# Designing a minibinder for a DUF6714 family protein

The chemical problem at this site was to cover greasy and charged surface with one small helical protein. The target, a DUF6714 family protein from Gammaproteobacteria, presented a mostly helical face where isoleucine, proline, cysteine and leucine lay near glutamates, arginines and tyrosines. Burying the first group generally pays, while burying the second without suitable partners can be costly.

Target sequence: MEYLGYKTQEMLLEYLDIAFPYVPKPSENDLLIFSDEDIPCRCIRLAMKSYQDERLPKSGVRYLHSELSNLSSKGMQWLLPSYLRAAICCEDQFDTLTSEVIYDFELSSDASLRSRYAFLNKEQIHCLAAIFEYLSEIHGHRIAEALDKLERLSE

Starting binder, 64 residues: MLFDYYWNALEMLLAMTDDEEFEPAYEKVMRRLREDLEEYKDDRKARRQILRLINYARAIAAAR

Modelled complex:
Amino acid sequence: MEYLGYKTQEMLLEYLDIAFPYVPKPSENDLLIFSDEDIPCRCIRLAMKSYQDERLPKSGVRYLHSELSNLSSKGMQWLLPSYLRAAICCEDQFDTLTSEVIYDFELSSDASLRSRYAFLNKEQIHCLAAIFEYLSEIHGHRIAEALDKLERLSE
Amino acid sequence: MLFDYYWNALEMLLAMTDDEEFEPAYEKVMRRLREDLEEYKDDRKARRQILRLINYARAIAAAR
């Protein structure tokens, strides 16, 4: 019997750790796409001041996972290792942690995705595809459009 | 409607410097947000937006 991708949650988490290493928190200016004149971004910056580590605890992930469209590329790179781990580990199919990243790919324009996910390399794209497939298998989420968008990013 | 009320409320909370004025205003906004969360529990888009507004209000209060 040989390893063939991500048959277990533990194997997927190991792939995540390789593909998405933790990175330092970006500066407040680099975290979000808009200035503090934008009320959502101002509030997000206020909330994120207490999170200084490269790892976000679940409370920080919970705050940001519904704010993906407001994150810069650097902000997304900081969030993803923690968020993707929380998404994989979440057992509740109705918890938005299991679906928001899939919907981000499905609903965002290609231009927005290229900007927000500019840091993704081939291995990270493959890892995201494996994560989407896992979330679809376990929770029943539809992923076809998100996978198409993810494949277009690799071009 | 719901957008305008809450955006104006958040802007007012951000501008308040007097803690005695802030606390009752904040509690009023939070109470209404919790009431709307229950009222719109079956509307996924509205519920998501109300939860984001709750997060914004809490961030303002915590930063004081």

All structures and binding effects here were computed, and none was measured. Each trial was built on and compared with the baseline, meaning the best design up to that point.

In the starting model, binder helix 1 lay against target I39, P40 and R42. Binder helix 3 ran from target Y103 and E100, past S66, E67 and Y63, to a nonpolar patch of C43, L46 and A47.

## Helix 3, from the C43 patch to Y103

The first trial made the binder edit I60W, and predicted binding went down. I60 had rested on target C43, whereas the tryptophan lay against target L46, and binder W7 lost its contact with target I39. The larger ring may have fitted poorly beside the cysteine and nudged the binder. I60 stayed.

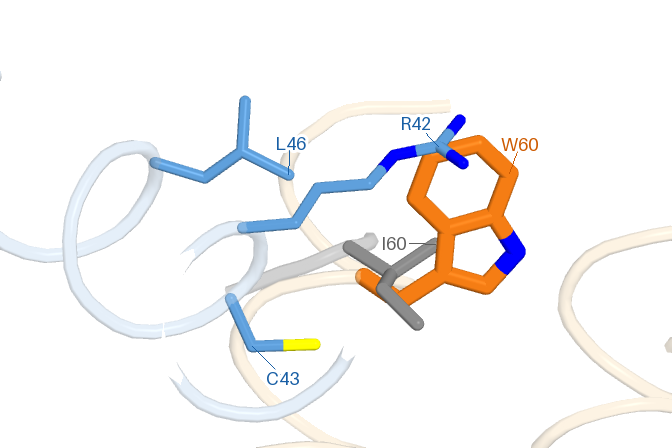
I60W near target R42, C43 and L46, with the old side chain in gray, the new one in orange and target residues in blue. These views use one predicted model apiece and draw its polar contacts as dashes; the description keeps to bonds found in a majority of the models.

Trial 2 combined E11A, A15Q, R44Y and N55R. In simulations of the complex, this variant was predicted to bind less favorably than the baseline. R44 had hydrogen-bonded and packed with target Y103, and N55 had met target Y63. E11 had only grazed target I39, and A15 had no lasting contact. The variant could not be placed reliably, so no single edit could be blamed, and the set was dropped.

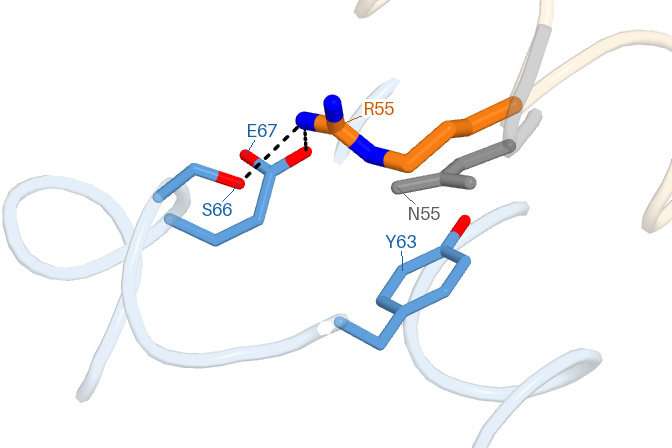
N55R with target Y63, S66 and E67.

Trial 3 tested Y56A, and this variant was expected to bind more strongly. The tyrosine had covered target P40, C43 and E67 and hydrogen-bonded to E67, while alanine touched only C43. Binder L10 also left target I39, and the backbone of N55 lost its hydrogen bond to target Y63. Lost contacts hardly explain a gain, but perhaps the ring had kept the helix from settling comfortably. Y56A entered the baseline.

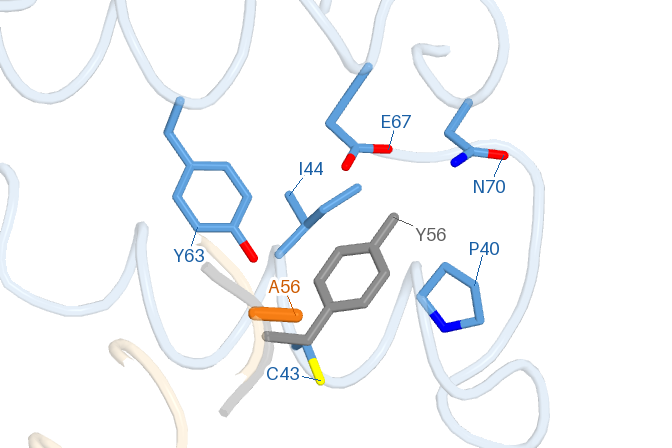
Y56A with target P40, C43, I44, Y63, E67 and N70.

## The middle of helix 3, facing Y63, S66 and E67

Trial 4 was R52E, and its predicted effect was much weaker binding. R52 had leaned on target S66 and E67 and formed a salt bridge with E67. The variant had no dependable pose, but replacing that bridge with two facing negative charges was a plausible cause. The edit was discarded.

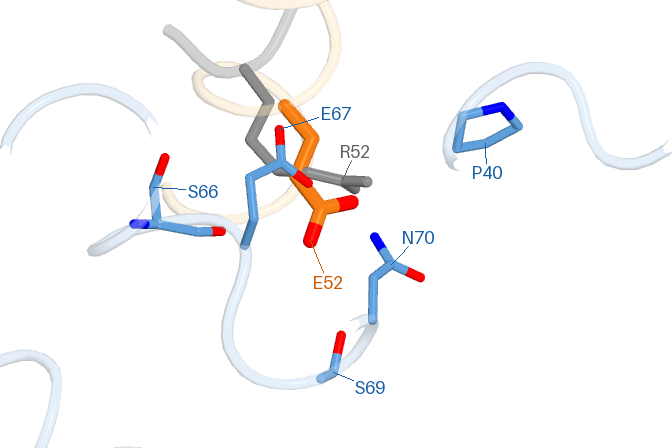
R52E with target P40, S66, E67, S69 and N70.

With N55V in trial 5, predicted binding fell sharply. N55 had packed against target Y63, and the valine variant found no convincing placement. Valine branches close to the backbone, is a modest helix former and has no polar tip, any of which might have mattered beside this polar stretch. N55 remained for the next trial.

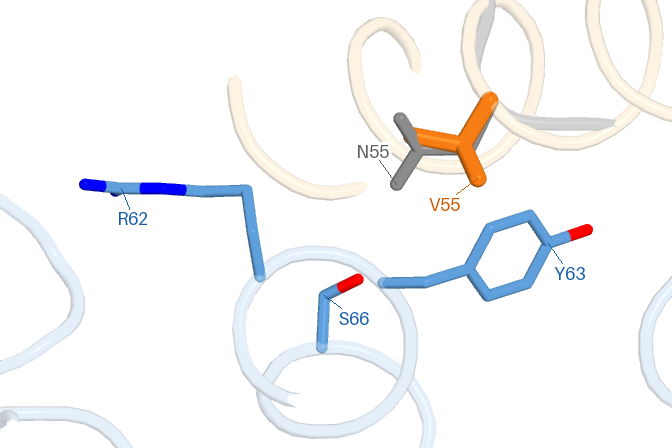
N55V laid onto the earlier design's pose, with target R62, Y63 and S66.

In trial 6, the R52L variant was computed to bind far less favorably than the baseline. The binder adopted a different pose, with leucine on target P40 in place of arginine on S66 and E67. Since a neutral residue also fared badly, repulsion alone seemed insufficient to explain R52E. The arginine's salt bridge probably helped locate the helix, and R52 was retained.

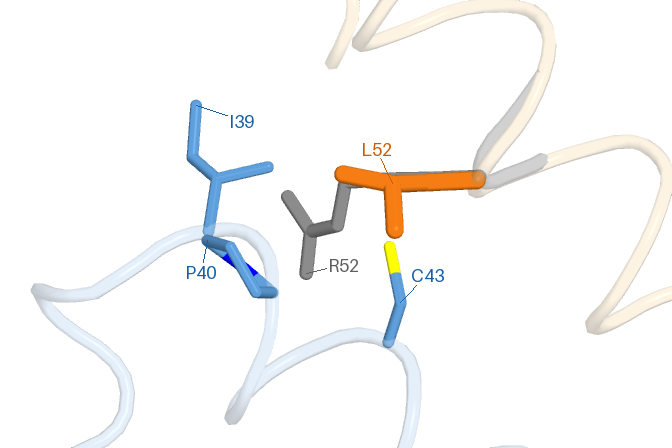
R52L with target I39, P40 and C43, the old binder laid onto the new pose.

Trial 7 introduced L51E, and the variant was predicted to bind more strongly. Neither leucine nor glutamate kept a steady contact with the target, so the interface gave no direct explanation. Glutamate might have suited an exposed position or paired with nearby arginines on its own helix. L51E was carried forward.

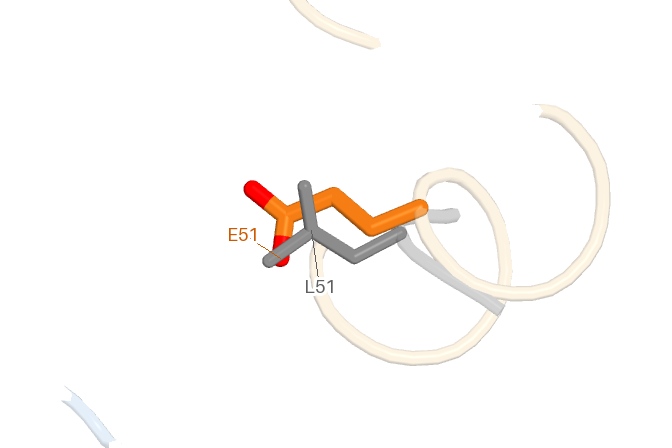
L51E, with no target residue close enough to draw.

Trial 8 brought together E11A, R44Y, N55R and A61N, and the expected effect was stronger binding. Y44 kept the arginine's packing on target Y103, added T96 and hydrogen-bonded to target E100. R55 still met target Y63, but also lay along R62 and hydrogen-bonded to S66. Binder R48 gained packing on target S66 and E100. Position 11 touched target I39 before and after, and position 61 had no steady contact either way.

Tyrosine and arginine both combine a broad packing surface with a hydrogen-bonding tip, which plausibly suited this mixed region, although no edit was isolated. E11A, R44Y and N55R had also appeared in trial 2, so their predicted value apparently depended on context: A61N in place of A15Q, the intervening Y56A and L51E, or both. All four edits joined the baseline.

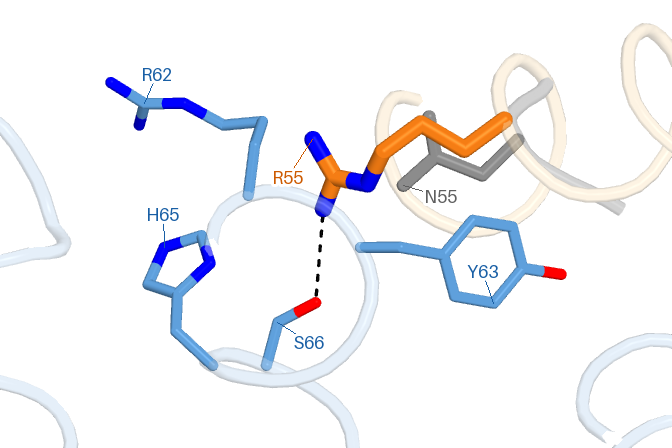
N55R with target R62, Y63, H65 and S66.

## Helices 1 and 2 and the N-terminal loop

For L14W in trial 9, predicted binding dropped steeply. L14 had sat on target I39 and R42. Tryptophan kept R42 but traded I39 for C43 and L46, which binder helix 3 already covered. As at position 60, a larger ring may have crowded this patch. The leucine was kept.

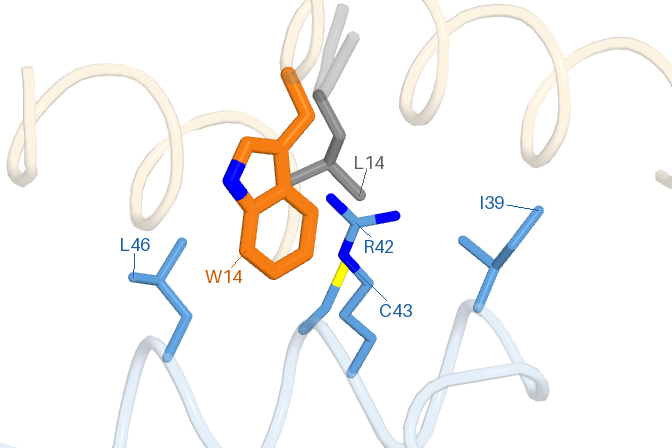
L14W with target I39, R42, C43 and L46.

Trial 10 made R32S in helix 2, and the modelled complex was more favorable than the baseline's. Neither residue had a persistent target contact, leaving the gain unexplained, though an effect on the binder's own shape or charge was possible. R32S was adopted.

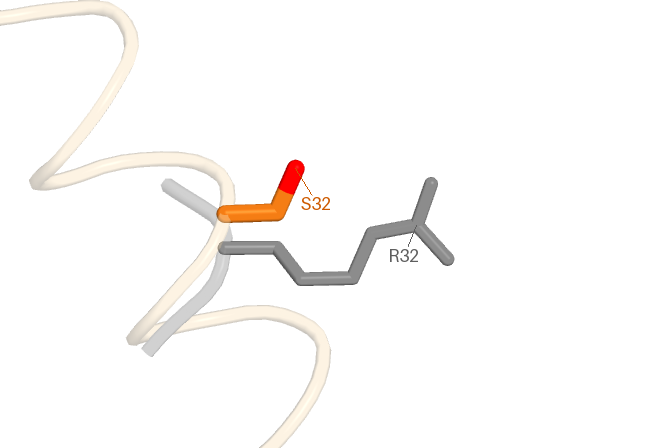
R32S, with no target residue near enough to show.

The L2Q variant of trial 11 was expected to bind about as strongly as the baseline. This loop position stayed clear of the target with either side chain, so making it polar had little to alter there. The baseline kept L2.

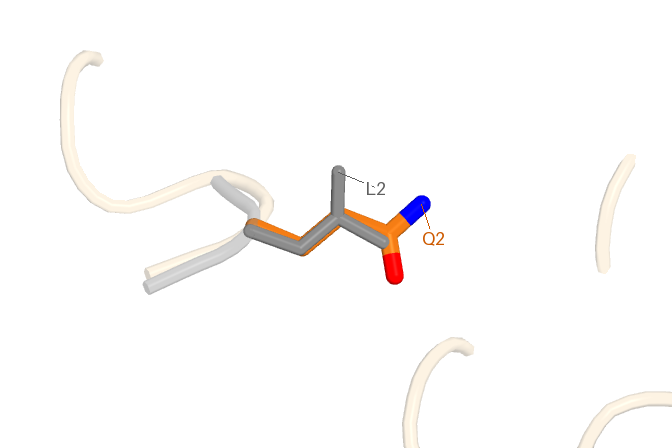
L2Q, with no target residue in drawing range.

## The length of helix 3, and helix 2 beside it

Trial 12 applied Y44S, R52N, R55W and A59Y, and the predicted result was far weaker binding. In the baseline, Y44 hydrogen-bonded to target S99 and E100, and R52 paired with target E67. R55 bonded to target S66 and the backbone of R62, while A59 rested on target A47. No trustworthy pose emerged for the variant. Losing R52 fitted the earlier results, but the shortened Y44 and the rings at 55 and 59 could also have contributed. None was kept.

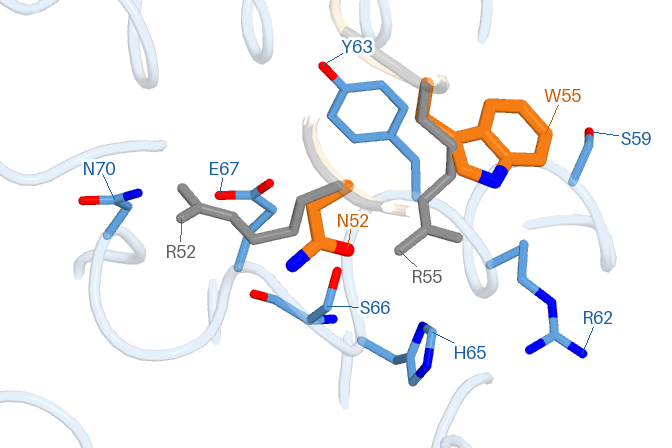
R52N and R55W laid onto the earlier design's pose, with target S59, R62, Y63, H65, S66, E67 and N70.

With E27D in trial 13, predicted binding stayed roughly put. The edit preserved the charge and shortened a helix 2 side chain, and neither version engaged the target. It was not carried forward.

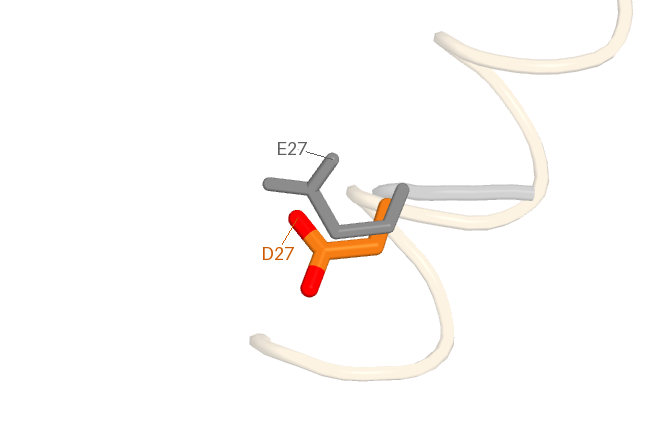
E27D, with no target residue close enough to appear.

Trial 14 combined R47F, R48N, R52E and A56P. In simulations, the variant was predicted to bind much less favorably than the baseline. R47 had hydrogen-bonded to the backbone of target F94, and R48 had linked the backbone of target S66 with a salt bridge to E100. R52 had paired with target E67, and A56 had touched target C43. The new pose was too uncertain to read. R52E alone had been very damaging, and proline tends to break helices, but the blame could not be divided. The baseline stood.

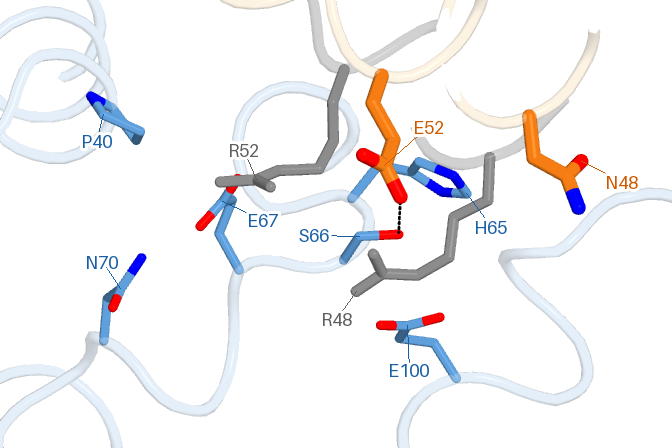
R52E and R48N with target P40, H65, S66, E67, N70 and E100.

Trial 15 tested A11L, Y44F, R48E and R55E, a variant expected to bind far less strongly. Again there was no reliable placement. Phenylalanine lacked the hydroxyl that Y44 had offered target S99 and E100. E48 put an acid where arginine had paired with target E100, and E55 could not donate the hydrogen bonds of R55. Leucine also added bulk by target I39. Each was a plausible cost, and all were dropped.

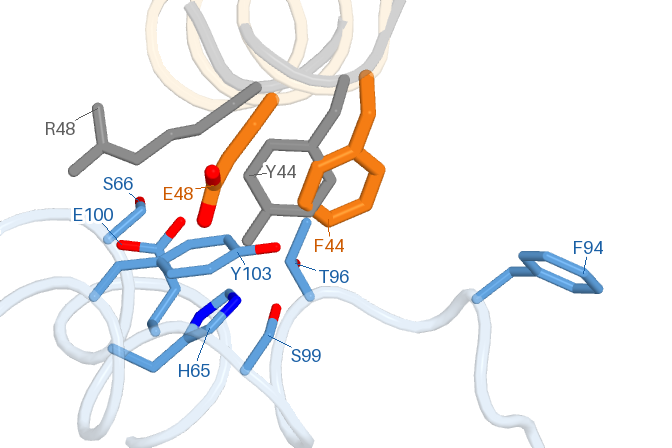
R48E and Y44F laid onto the earlier design's pose, with target H65, S66, F94, T96, S99, E100 and Y103.

## Helix 1 against I39 and P40

The computed effect of W7D in trial 16 was a large loss of binding. W7 had packed on target P40, a favorable pairing of aromatic and proline rings, while aspartate made no steady contact. Binder L10 picked up target I39 as A11 left it. Farther away, R52 lost its packing on target E67 and R55 its bond to the backbone of target R62, suggesting that W7 had steadied the whole binder. W7 was retained.

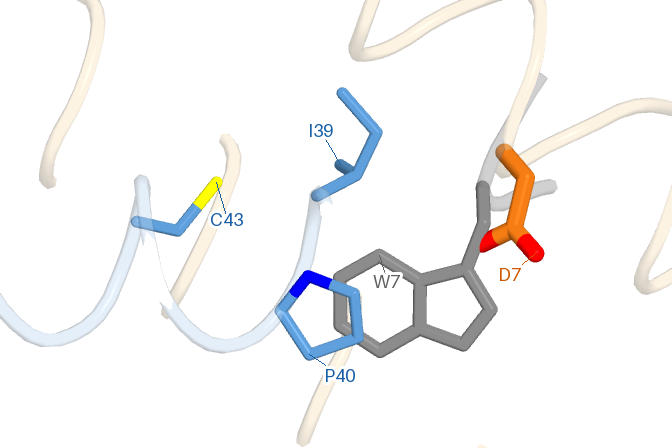
W7D with target I39, P40 and C43.

For A11I in trial 17, predicted binding went down a long way. Isoleucine touched target I39 just as alanine had, but binder R55 lost its hydrogen bond to the backbone of target R62. That seemed little to explain so large a drop. Perhaps the rigid, branched side chain wedged the surfaces apart where alanine or the original flexible glutamate had not. A11 stayed.

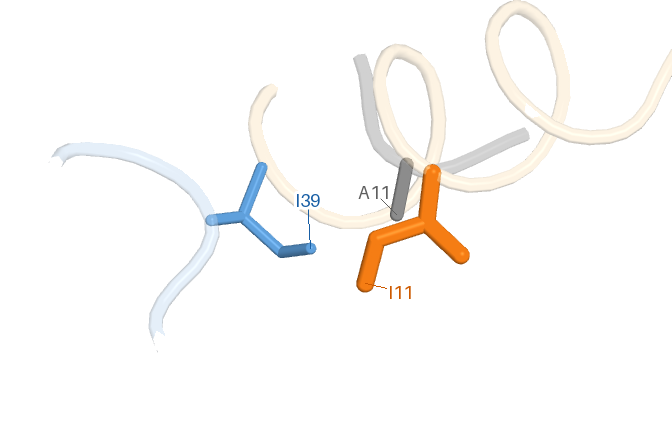
A11I with target I39.

Trial 18 made N8D, and the variant was computed to bind about as favorably as the baseline. Although next to W7 in sequence, neither residue held a target contact, which probably made the added charge harmless. N8 was left in place.

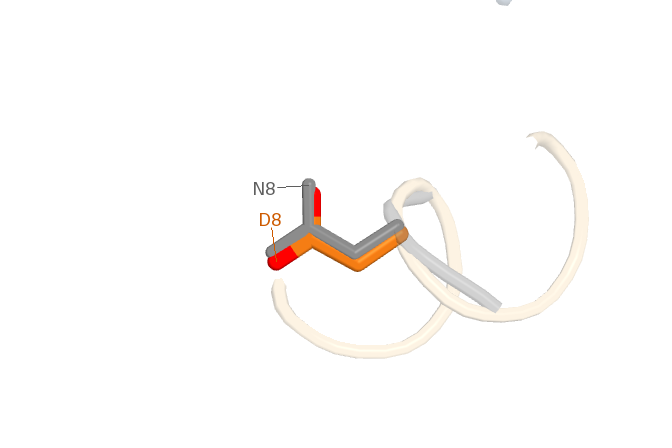
N8D, with no target residue within drawing distance.

## Helix 3 at the F94 loop

The R47E variant of trial 19 was predicted to bind less strongly. Arginine had hydrogen-bonded to the backbone of target F94, whereas glutamate, which cannot donate to a carbonyl, held no contact. Binder Y44 also lost its bond to target S99, and R55 its bond to the backbone of target R62. R47 seemed to help secure this end of the helix, and it was kept.

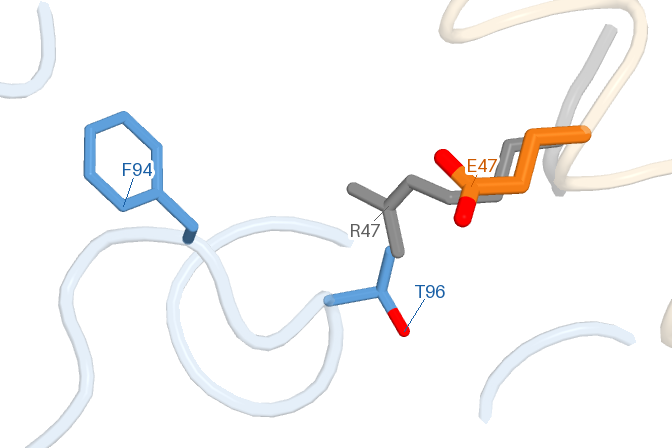
R47E with target F94 and T96.

## The whole interface

The best design overall was the one reached in trial 10, carrying E11A, R32S, R44Y, L51E, N55R, Y56A and A61N. It was predicted to bind far better than the start, with a confidently modelled interface.

Final binder: MLFDYYWNALAMLLAMTDDEEFEPAYEKVMRSLREDLEEYKDDYKARRQIERLIRAARAINAAR

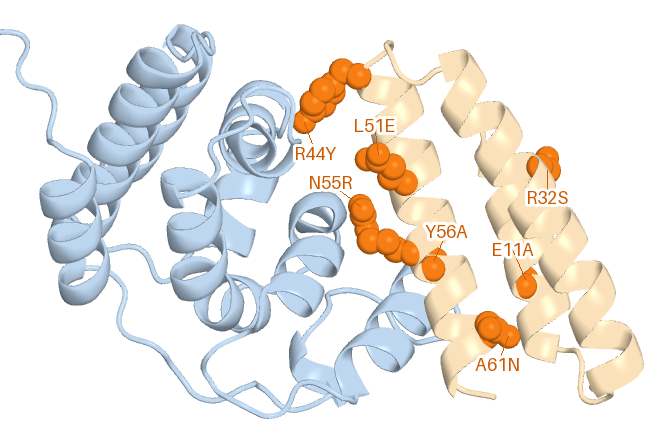
The final complex, with the target in pale blue, the binder in pale orange and side chains that differ from the start as orange spheres.

On the polar side of this target, the predictions favored long hydrogen-bond donors along binder helix 3. The clearest cases were R52 at target E67 and R47 at the target F94 backbone, both tested singly. The model also used R48 at target E100 and S66, R55 at target R62, Y63 and S66, and Y44 at target T96, S99, E100 and Y103, though support for these came from contacts and combined edits.

On the nonpolar side, they favored a close fit over added bulk: aromatic W7 on target P40, small A11 and medium-sized L14 by target I39, and small A56 with aliphatic I60 on target C43. Binder A59 and A63 completed the cover of target A47 and L46.

The predictions argued against acids at binder positions 7, 47 and 52, leucine at 52, branched isoleucine at 11 or valine at 55, and large rings at 14, 56 or 60.